# Sequential mutation trials of an antibody Fv against the sporulation protein YqfC

The target was sporulation protein YqfC from Oscillospiraceae, possibly a single domain of it: MNRRRPAGKKAEKKPFRLLVDTQKLAQSAHLTDSRIEILGNTEAVVEGCKGVLEYDENVIVLNLGKMSVKFEGEDLSLKCMNDSDAVVEGVFVSIEYLR

The starting binder was an antibody Fv, with heavy chain (HC) and light chain (LC) each numbered sequentially: VH: EVKLEESGGGLVQPGGSMKLSCAASGFDFGVLPFDWVRQSPEKGLEWVAEIRSKSSSYAIHYAESVKGRFTVSRDDSKSSVYLQMNSLRAEDTGIYYCSGLDLPYWGQGTLVTVSA VL: QVVLTQSPGIMSASPGEKVTITCSASSSVGYMYWFQQKPGTSPKLWIYSTSNLMSGVPARFRGSGSGTSYSLTISRMEAEDAATYYCQQKYDNYYTFGGGTKLEIK

All structures and outcomes reported here are computed predictions; none was measured in an experiment.

## 1. Trial 1: HC S56N, HC P104W and LC N93D

Of the parent and the triple variant, the better predicted binder of the target was the parent, which was kept. In the parent, P104 in CDR-H3 lay against target K79, S56 in CDR-H2 made slight contact with target D56 and E57, and N93 in CDR-L3 had no lasting contact. The variant gave no reliable placement on the target. A bulky tryptophan in place of a compact proline may have fitted poorly beside K79, but the three mutations were not separated.

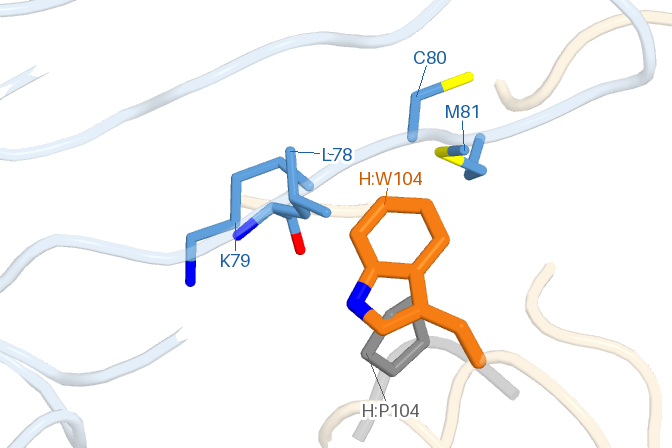
Close-up of HC P104W near target residues L78, K79, C80 and M81, with the old side chain in gray, the new one in orange and the target's residues in blue. In every panel, a dashed line is a polar contact in that particular model; the description keeps to bonds found in a majority of the models.

## 2. Trial 2: LC K90N and LC N93S

Together, K90N and N93S were predicted to make binding weaker, so the parent was retained. Both positions are in CDR-L3. K90 had only a marginal contact with target R3, and N93 had none that persisted. The variant's pose was unreliable, and such sparse parental contacts do not explain the loss.

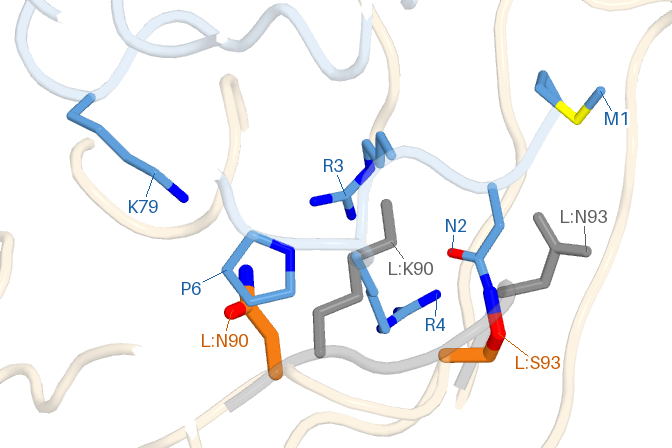
Close-up of LC K90N and N93S with target residues M1, N2, R3, R4, P6 and K79.

## 3. Trial 3: HC L101R

According to the prediction, L101R made the binder worse at holding the target, and the parent stayed in place. L101, in CDR-H3, rested against target Y55 and L78. No trustworthy pose was obtained with R101. As this was a single mutation, the loss belongs to it; the likely reason is that a charged arginine replaced a nonpolar side chain facing an aromatic and an aliphatic residue.

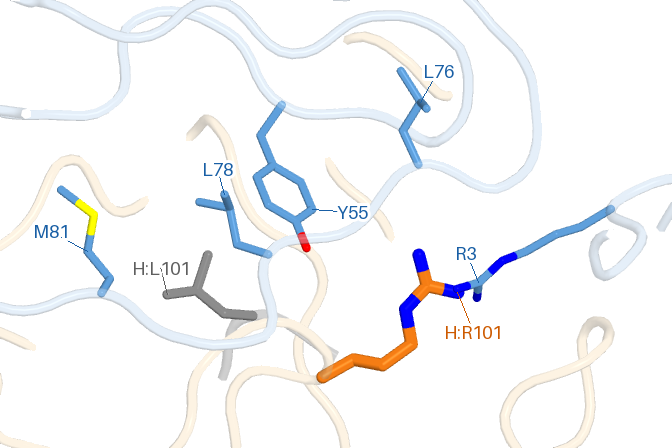
Close-up of HC L101R, the variant laid onto the parent's pose, with target residues R3, Y55, L76, L78 and M81.

## 4. Trial 4: LC Y31F and LC D92T

This pair, within the light chain's binding loops, was predicted to disfavor binding to the target, and the parent was kept. Y31, in CDR-L1, grazed target T42, and Y31F removed its hydroxyl. D92, in CDR-L3, had no stable target contact, and D92T removed its negative charge. The variant could not be placed with confidence, and the contacts do not show which change mattered.

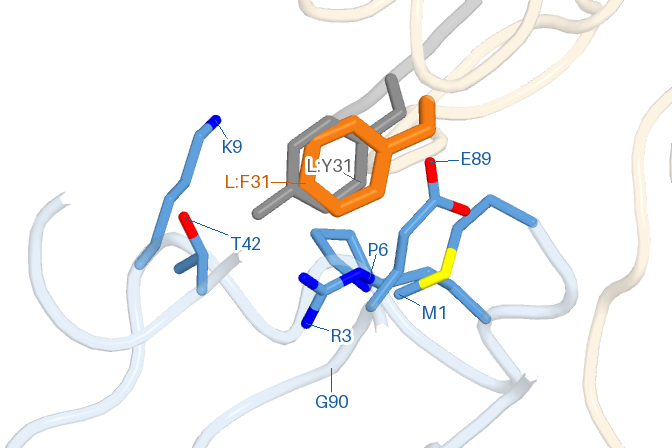
Close-up of LC Y31F with target residues M1, R3, P6, K9, T42, E89 and G90.

## 5. Trial 5: HC D28Q, HC S56V and LC V29L

When these three mutations were modeled together, the complex with the target was destabilized, and the parent was not replaced. D28 in CDR-H1 lightly touched target V52, S56 in CDR-H2 lightly touched target D56 and E57, and V29 in CDR-L1 made no steady contact. The new side chains had no dependable pose. The contacts do not explain the result or single out a mutation.

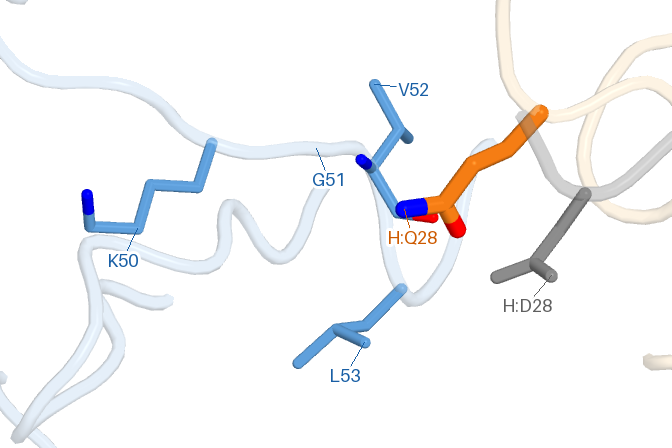
Close-up of HC D28Q with target residues K50, G51, V52 and L53.

## 6. Trial 6: HC V31I and HC P104E

Of the parent and the V31I/P104E variant, neither was the better predicted binder of the target; the parent was carried on. I31, in CDR-H1, kept the contacts of V31 with target V52 and L53 and added E54. E104, in CDR-H3, lay against target K79 and C80, and its side chain hydrogen-bonded to the backbone of C80. The pose shifted, however: HC Y105 lost its contacts with target M81 and HC D102 its packing against S77, while LC Y48 gained E89 and LC S55 gained M81. These gains and losses may have offset one another.

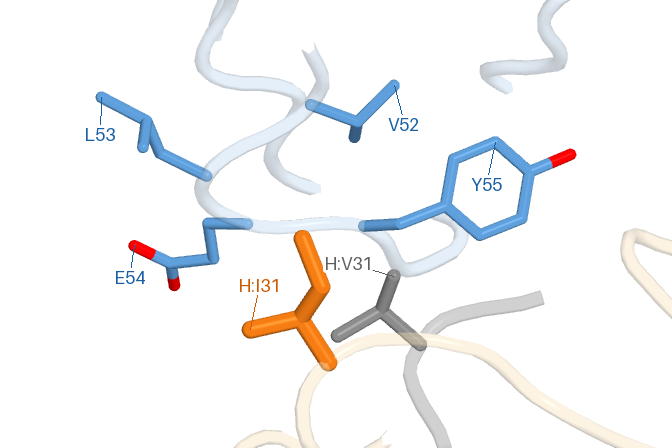
Close-up of HC V31I with target residues V52, L53, E54 and Y55.

## 7. Trial 7: LC Y91Q and LC Y95D

The pair Y91Q and Y95D was predicted to make binding weaker, leaving the parent unchanged. Both tyrosines are in CDR-L3, and neither had a steady target contact. Both mutations removed an aromatic ring, and Y95D also added a negative charge. The variant's placement was uncertain, and direct contacts offer no explanation.

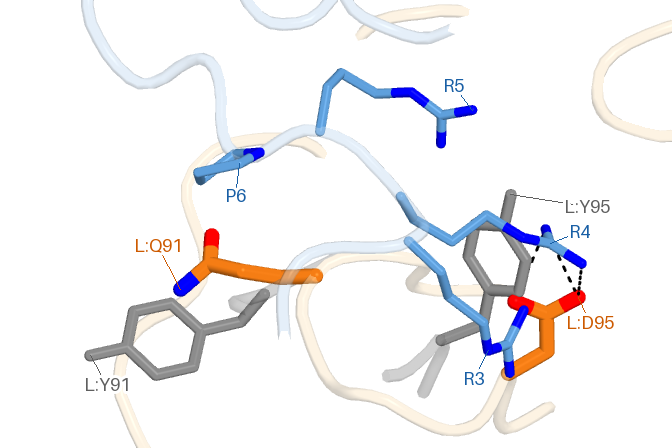
Close-up of LC Y91Q and Y95D with target residues R3, R4, R5 and P6.

## 8. Trial 8: HC S53L

According to the prediction, S53L made the binder worse at holding the target, and the parent was kept. S53, in CDR-H2, made only slight contact with target Y55. Leucine is larger and nonpolar, and the variant settled into no credible pose. The added bulk may have been poorly accommodated near Y55.

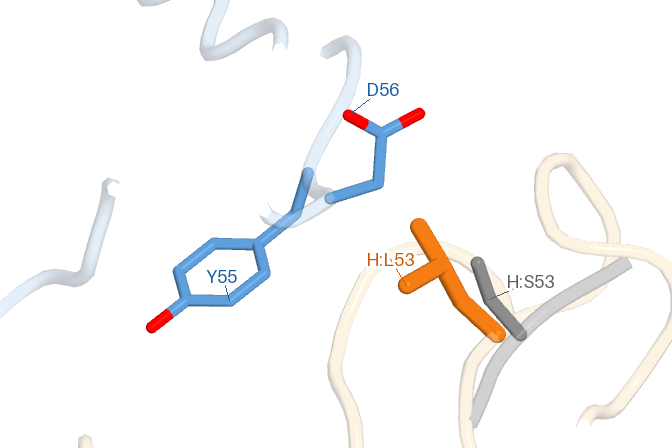
Close-up of HC S53L, the variant laid onto the parent's pose, with target residues Y55 and D56.

## 9. Trial 9: HC D102E, HC P104D and LC G30A

This triple change was predicted to favor binding to the target, a plain improvement, and the variant became the new parent. In CDR-H3, E102 kept the hydrogen bond to target Y55, packed against that ring, and made a backbone hydrogen bond to K79. The D104 side chain hydrogen-bonded to the backbone of target C80. In CDR-L1, A30 lightly met R5, P6 and A7. LC Y48 gained contacts with M81 and E89, and LC S55 with M81, but HC Y105 lost M81 and LC Y33 lost its hydrogen bond to E89. The aspartate offered a polar side-chain partner that proline lacks, which may have helped; the mutations were not tested apart.

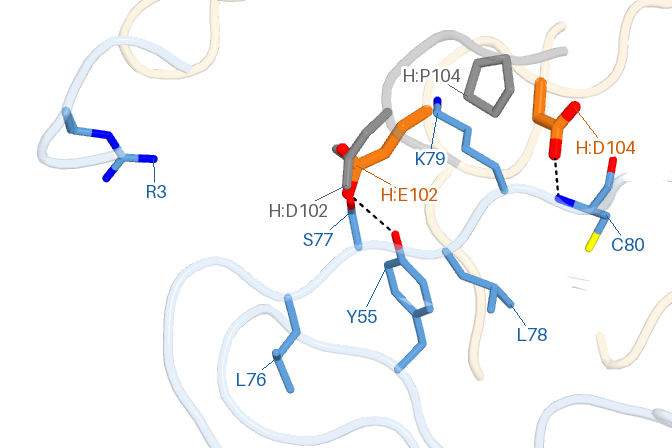
Close-up of HC D102E and P104D with target residues R3, Y55, L76, S77, L78, K79 and C80.

## 10. Trial 10: LC Y33Q and LC N52G

When Y33Q and N52G were modeled together, the complex with the target was stabilized, again plainly, and the variant became the parent. Y33, in CDR-L1, had packed against target K79, whereas Q33 only brushed it. N52, in CDR-L2, had slight contact with target E43 and E89, and G52 had no steady contact. The pose shifted and HC E102 lost its backbone hydrogen bond to K79. Contacts thus diminished while predicted binding improved, which the interface does not explain.

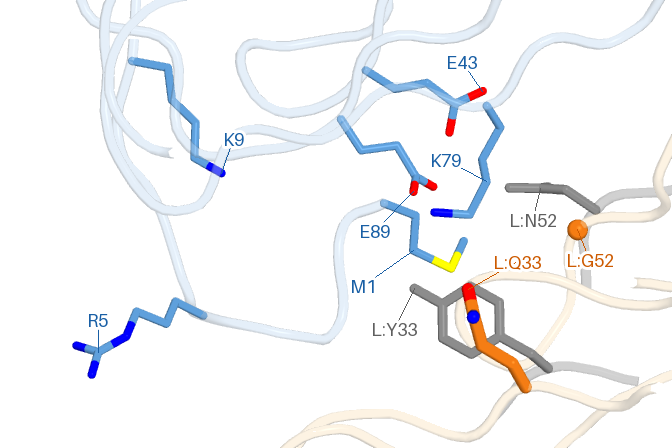
Close-up of LC Y33Q and N52G with target residues M1, R5, K9, E43, K79 and E89.

## 11. Trial 11: HC S53G

Of the parent and the S53G variant, the better predicted binder of the target was the variant, by a large margin, and it became the parent. The slight contact of S53 with target Y55 disappeared, but neighboring HC S56 gained a hydrogen bond to target D56. Glycine, having no side chain beyond hydrogen, may have relieved crowding in CDR-H2, in keeping with the poor result for leucine here.

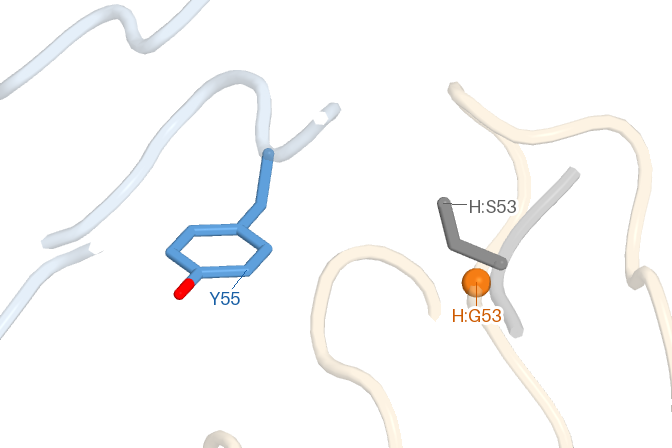
Close-up of HC S53G with target residue Y55.

## 12. Trial 12: HC V31I, HC L32W and HC D104W

This combination was predicted to make binding much weaker, and the parent was kept. In CDR-H1, V31 contacted target V52, L53, E54 and Y55, and L32 contacted V52 and Y55. In CDR-H3, the D104 side chain hydrogen-bonded to the backbone of C80. The variant had no reliable pose. D104W removed a carboxylate that made a hydrogen bond, a plausible contributor, though the mutations' effects remain entangled.

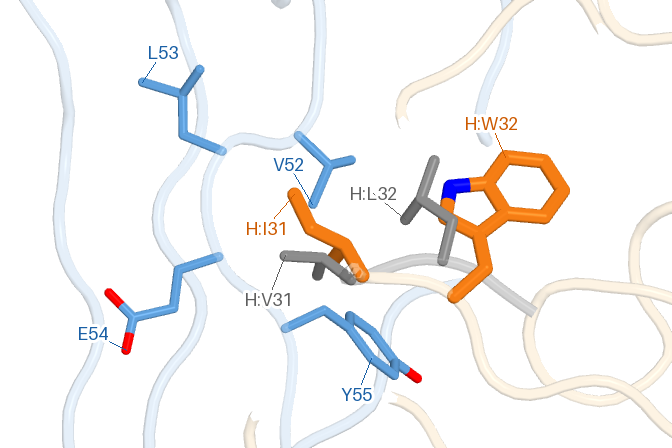
Close-up of HC V31I and L32W with target residues V52, L53, E54 and Y55.

## 13. Trial 13: HC S57N

According to the prediction, S57N made the binder no better or worse at holding the target, and the parent was retained. Neither S57 nor N57, in CDR-H2, had a steady target contact. Exchanging one uncharged polar side chain for another away from the contacts would be expected to matter little.

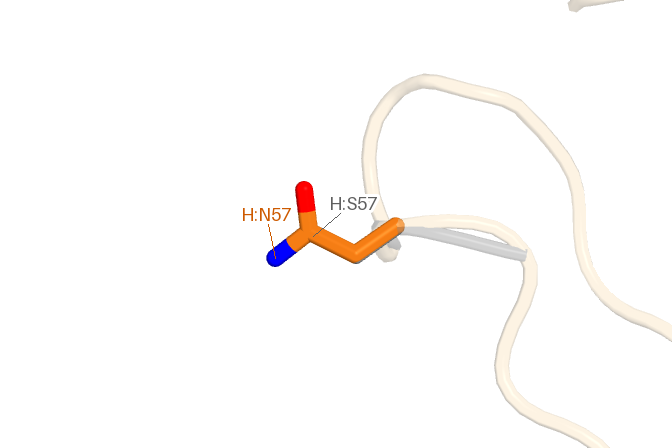
Close-up of HC S57N, the old binder laid onto the new pose, with no target residue close enough to be drawn.

## 14. Trial 14: HC S55M

This mutation, within CDR-H2, was predicted to disfavor binding to the target strongly, and the parent remained. The S55 side chain had hydrogen-bonded to the backbone of target Y55. M55 instead packed against E54, D56 and V59, the pose shifted, and HC S56 lost its hydrogen bond to D56. Methionine cannot replace the serine hydroxyl's hydrogen bonding, and its new contacts apparently did not compensate.

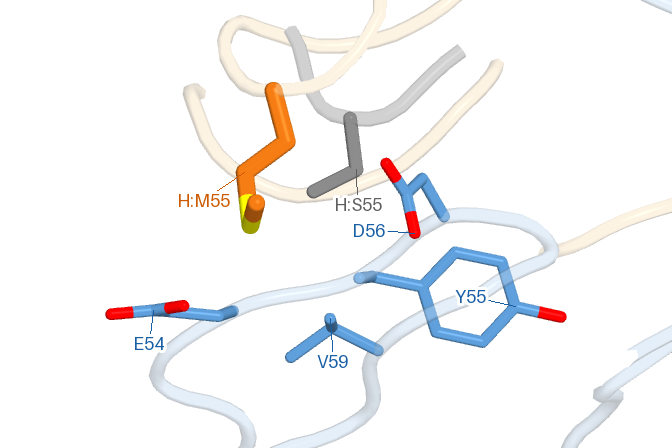
Close-up of HC S55M with target residues E54, Y55, D56 and V59.

## 15. Trial 15: HC L32D, HC E102R and LC Y48R

When these three mutations were modeled together, the complex with the target was strongly destabilized, and the parent was kept. L32 had packed against target V52 and Y55, E102 had both hydrogen-bonded to and packed against Y55, and framework residue Y48 had packed against K79, M81, V87 and E89. No dependable pose emerged. Placing charge at L32's nonpolar contact with V52 is one likely cost, but the individual effects cannot be separated.

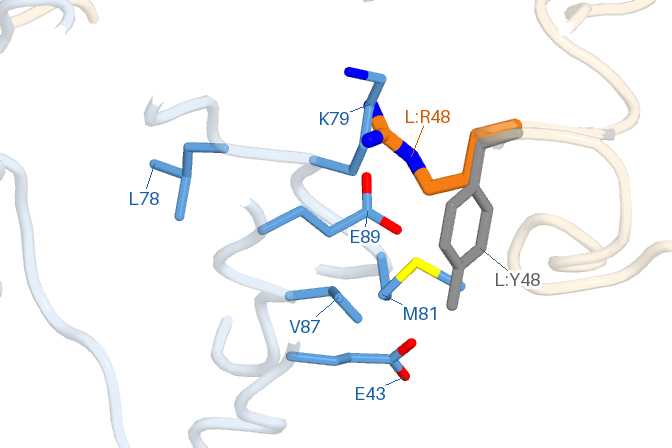
Close-up of LC Y48R, the variant laid onto the parent's pose, with target residues E43, L78, K79, M81, V87 and E89.

## 16. Final design

The best design was the S53G variant from trial 11, predicted to bind far better than the starting Fv. It carried HC S53G, D102E and P104D with LC G30A, Y33Q and N52G: VH: EVKLEESGGGLVQPGGSMKLSCAASGFDFGVLPFDWVRQSPEKGLEWVAEIRGKSSSYAIHYAESVKGRFTVSRDDSKSSVYLQMNSLRAEDTGIYYCSGLELDYWGQGTLVTVSA VL: QVVLTQSPGIMSASPGEKVTITCSASSSVAYMQWFQQKPGTSPKLWIYSTSGLMSGVPARFRGSGSGTSYSLTISRMEAEDAATYYCQQKYDNYYTFGGGTKLEIK

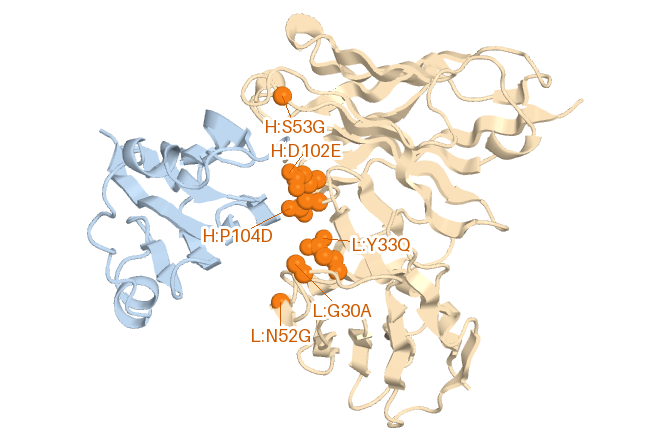
The whole final complex, with the target in pale blue, the binder in pale orange and the side chains that differ from the start as orange spheres.

## 17. What this target wants from a binder

The predictions favored a nonpolar heavy-chain surface against target V52, L53, Y55 and L78, supplied by HC V31, L32 and L101. The evidence was clearest at L101, where arginine alone was harmful. Isoleucine at position 31 was tolerated in one pair; L32 was replaced only within losing combinations.

CDR-H2 favored small side chains. At position 53, glycine was strongly preferred to serine, and leucine was worse. At 55, serine's hydrogen bond to the backbone of Y55 appeared valuable, and methionine was strongly disfavored. S56 hydrogen-bonded to D56 in the final design, and its replacements appeared only in losing groups. Position 57 tolerated asparagine.

In CDR-H3, acidic residues at 102 and 104 suited the modelled site, reaching Y55 and the backbone of C80. Aspartate at 104 came with a gain and glutamate with no change, while both combinations carrying tryptophan there lost. These remain associations, because position 104 was never changed alone.

On the light chain, Y48 covered K79, M81, V87 and E89, and S49 and S55 added polar contacts to E89 and M81. Arginine at 48 is best avoided, though it was tested only in a group. Q33 and G52 were favored as a pair for reasons the contacts do not reveal. The CDR-L3 changes tried all accompanied losses despite little or no direct contact, so the predictions favor leaving that loop alone.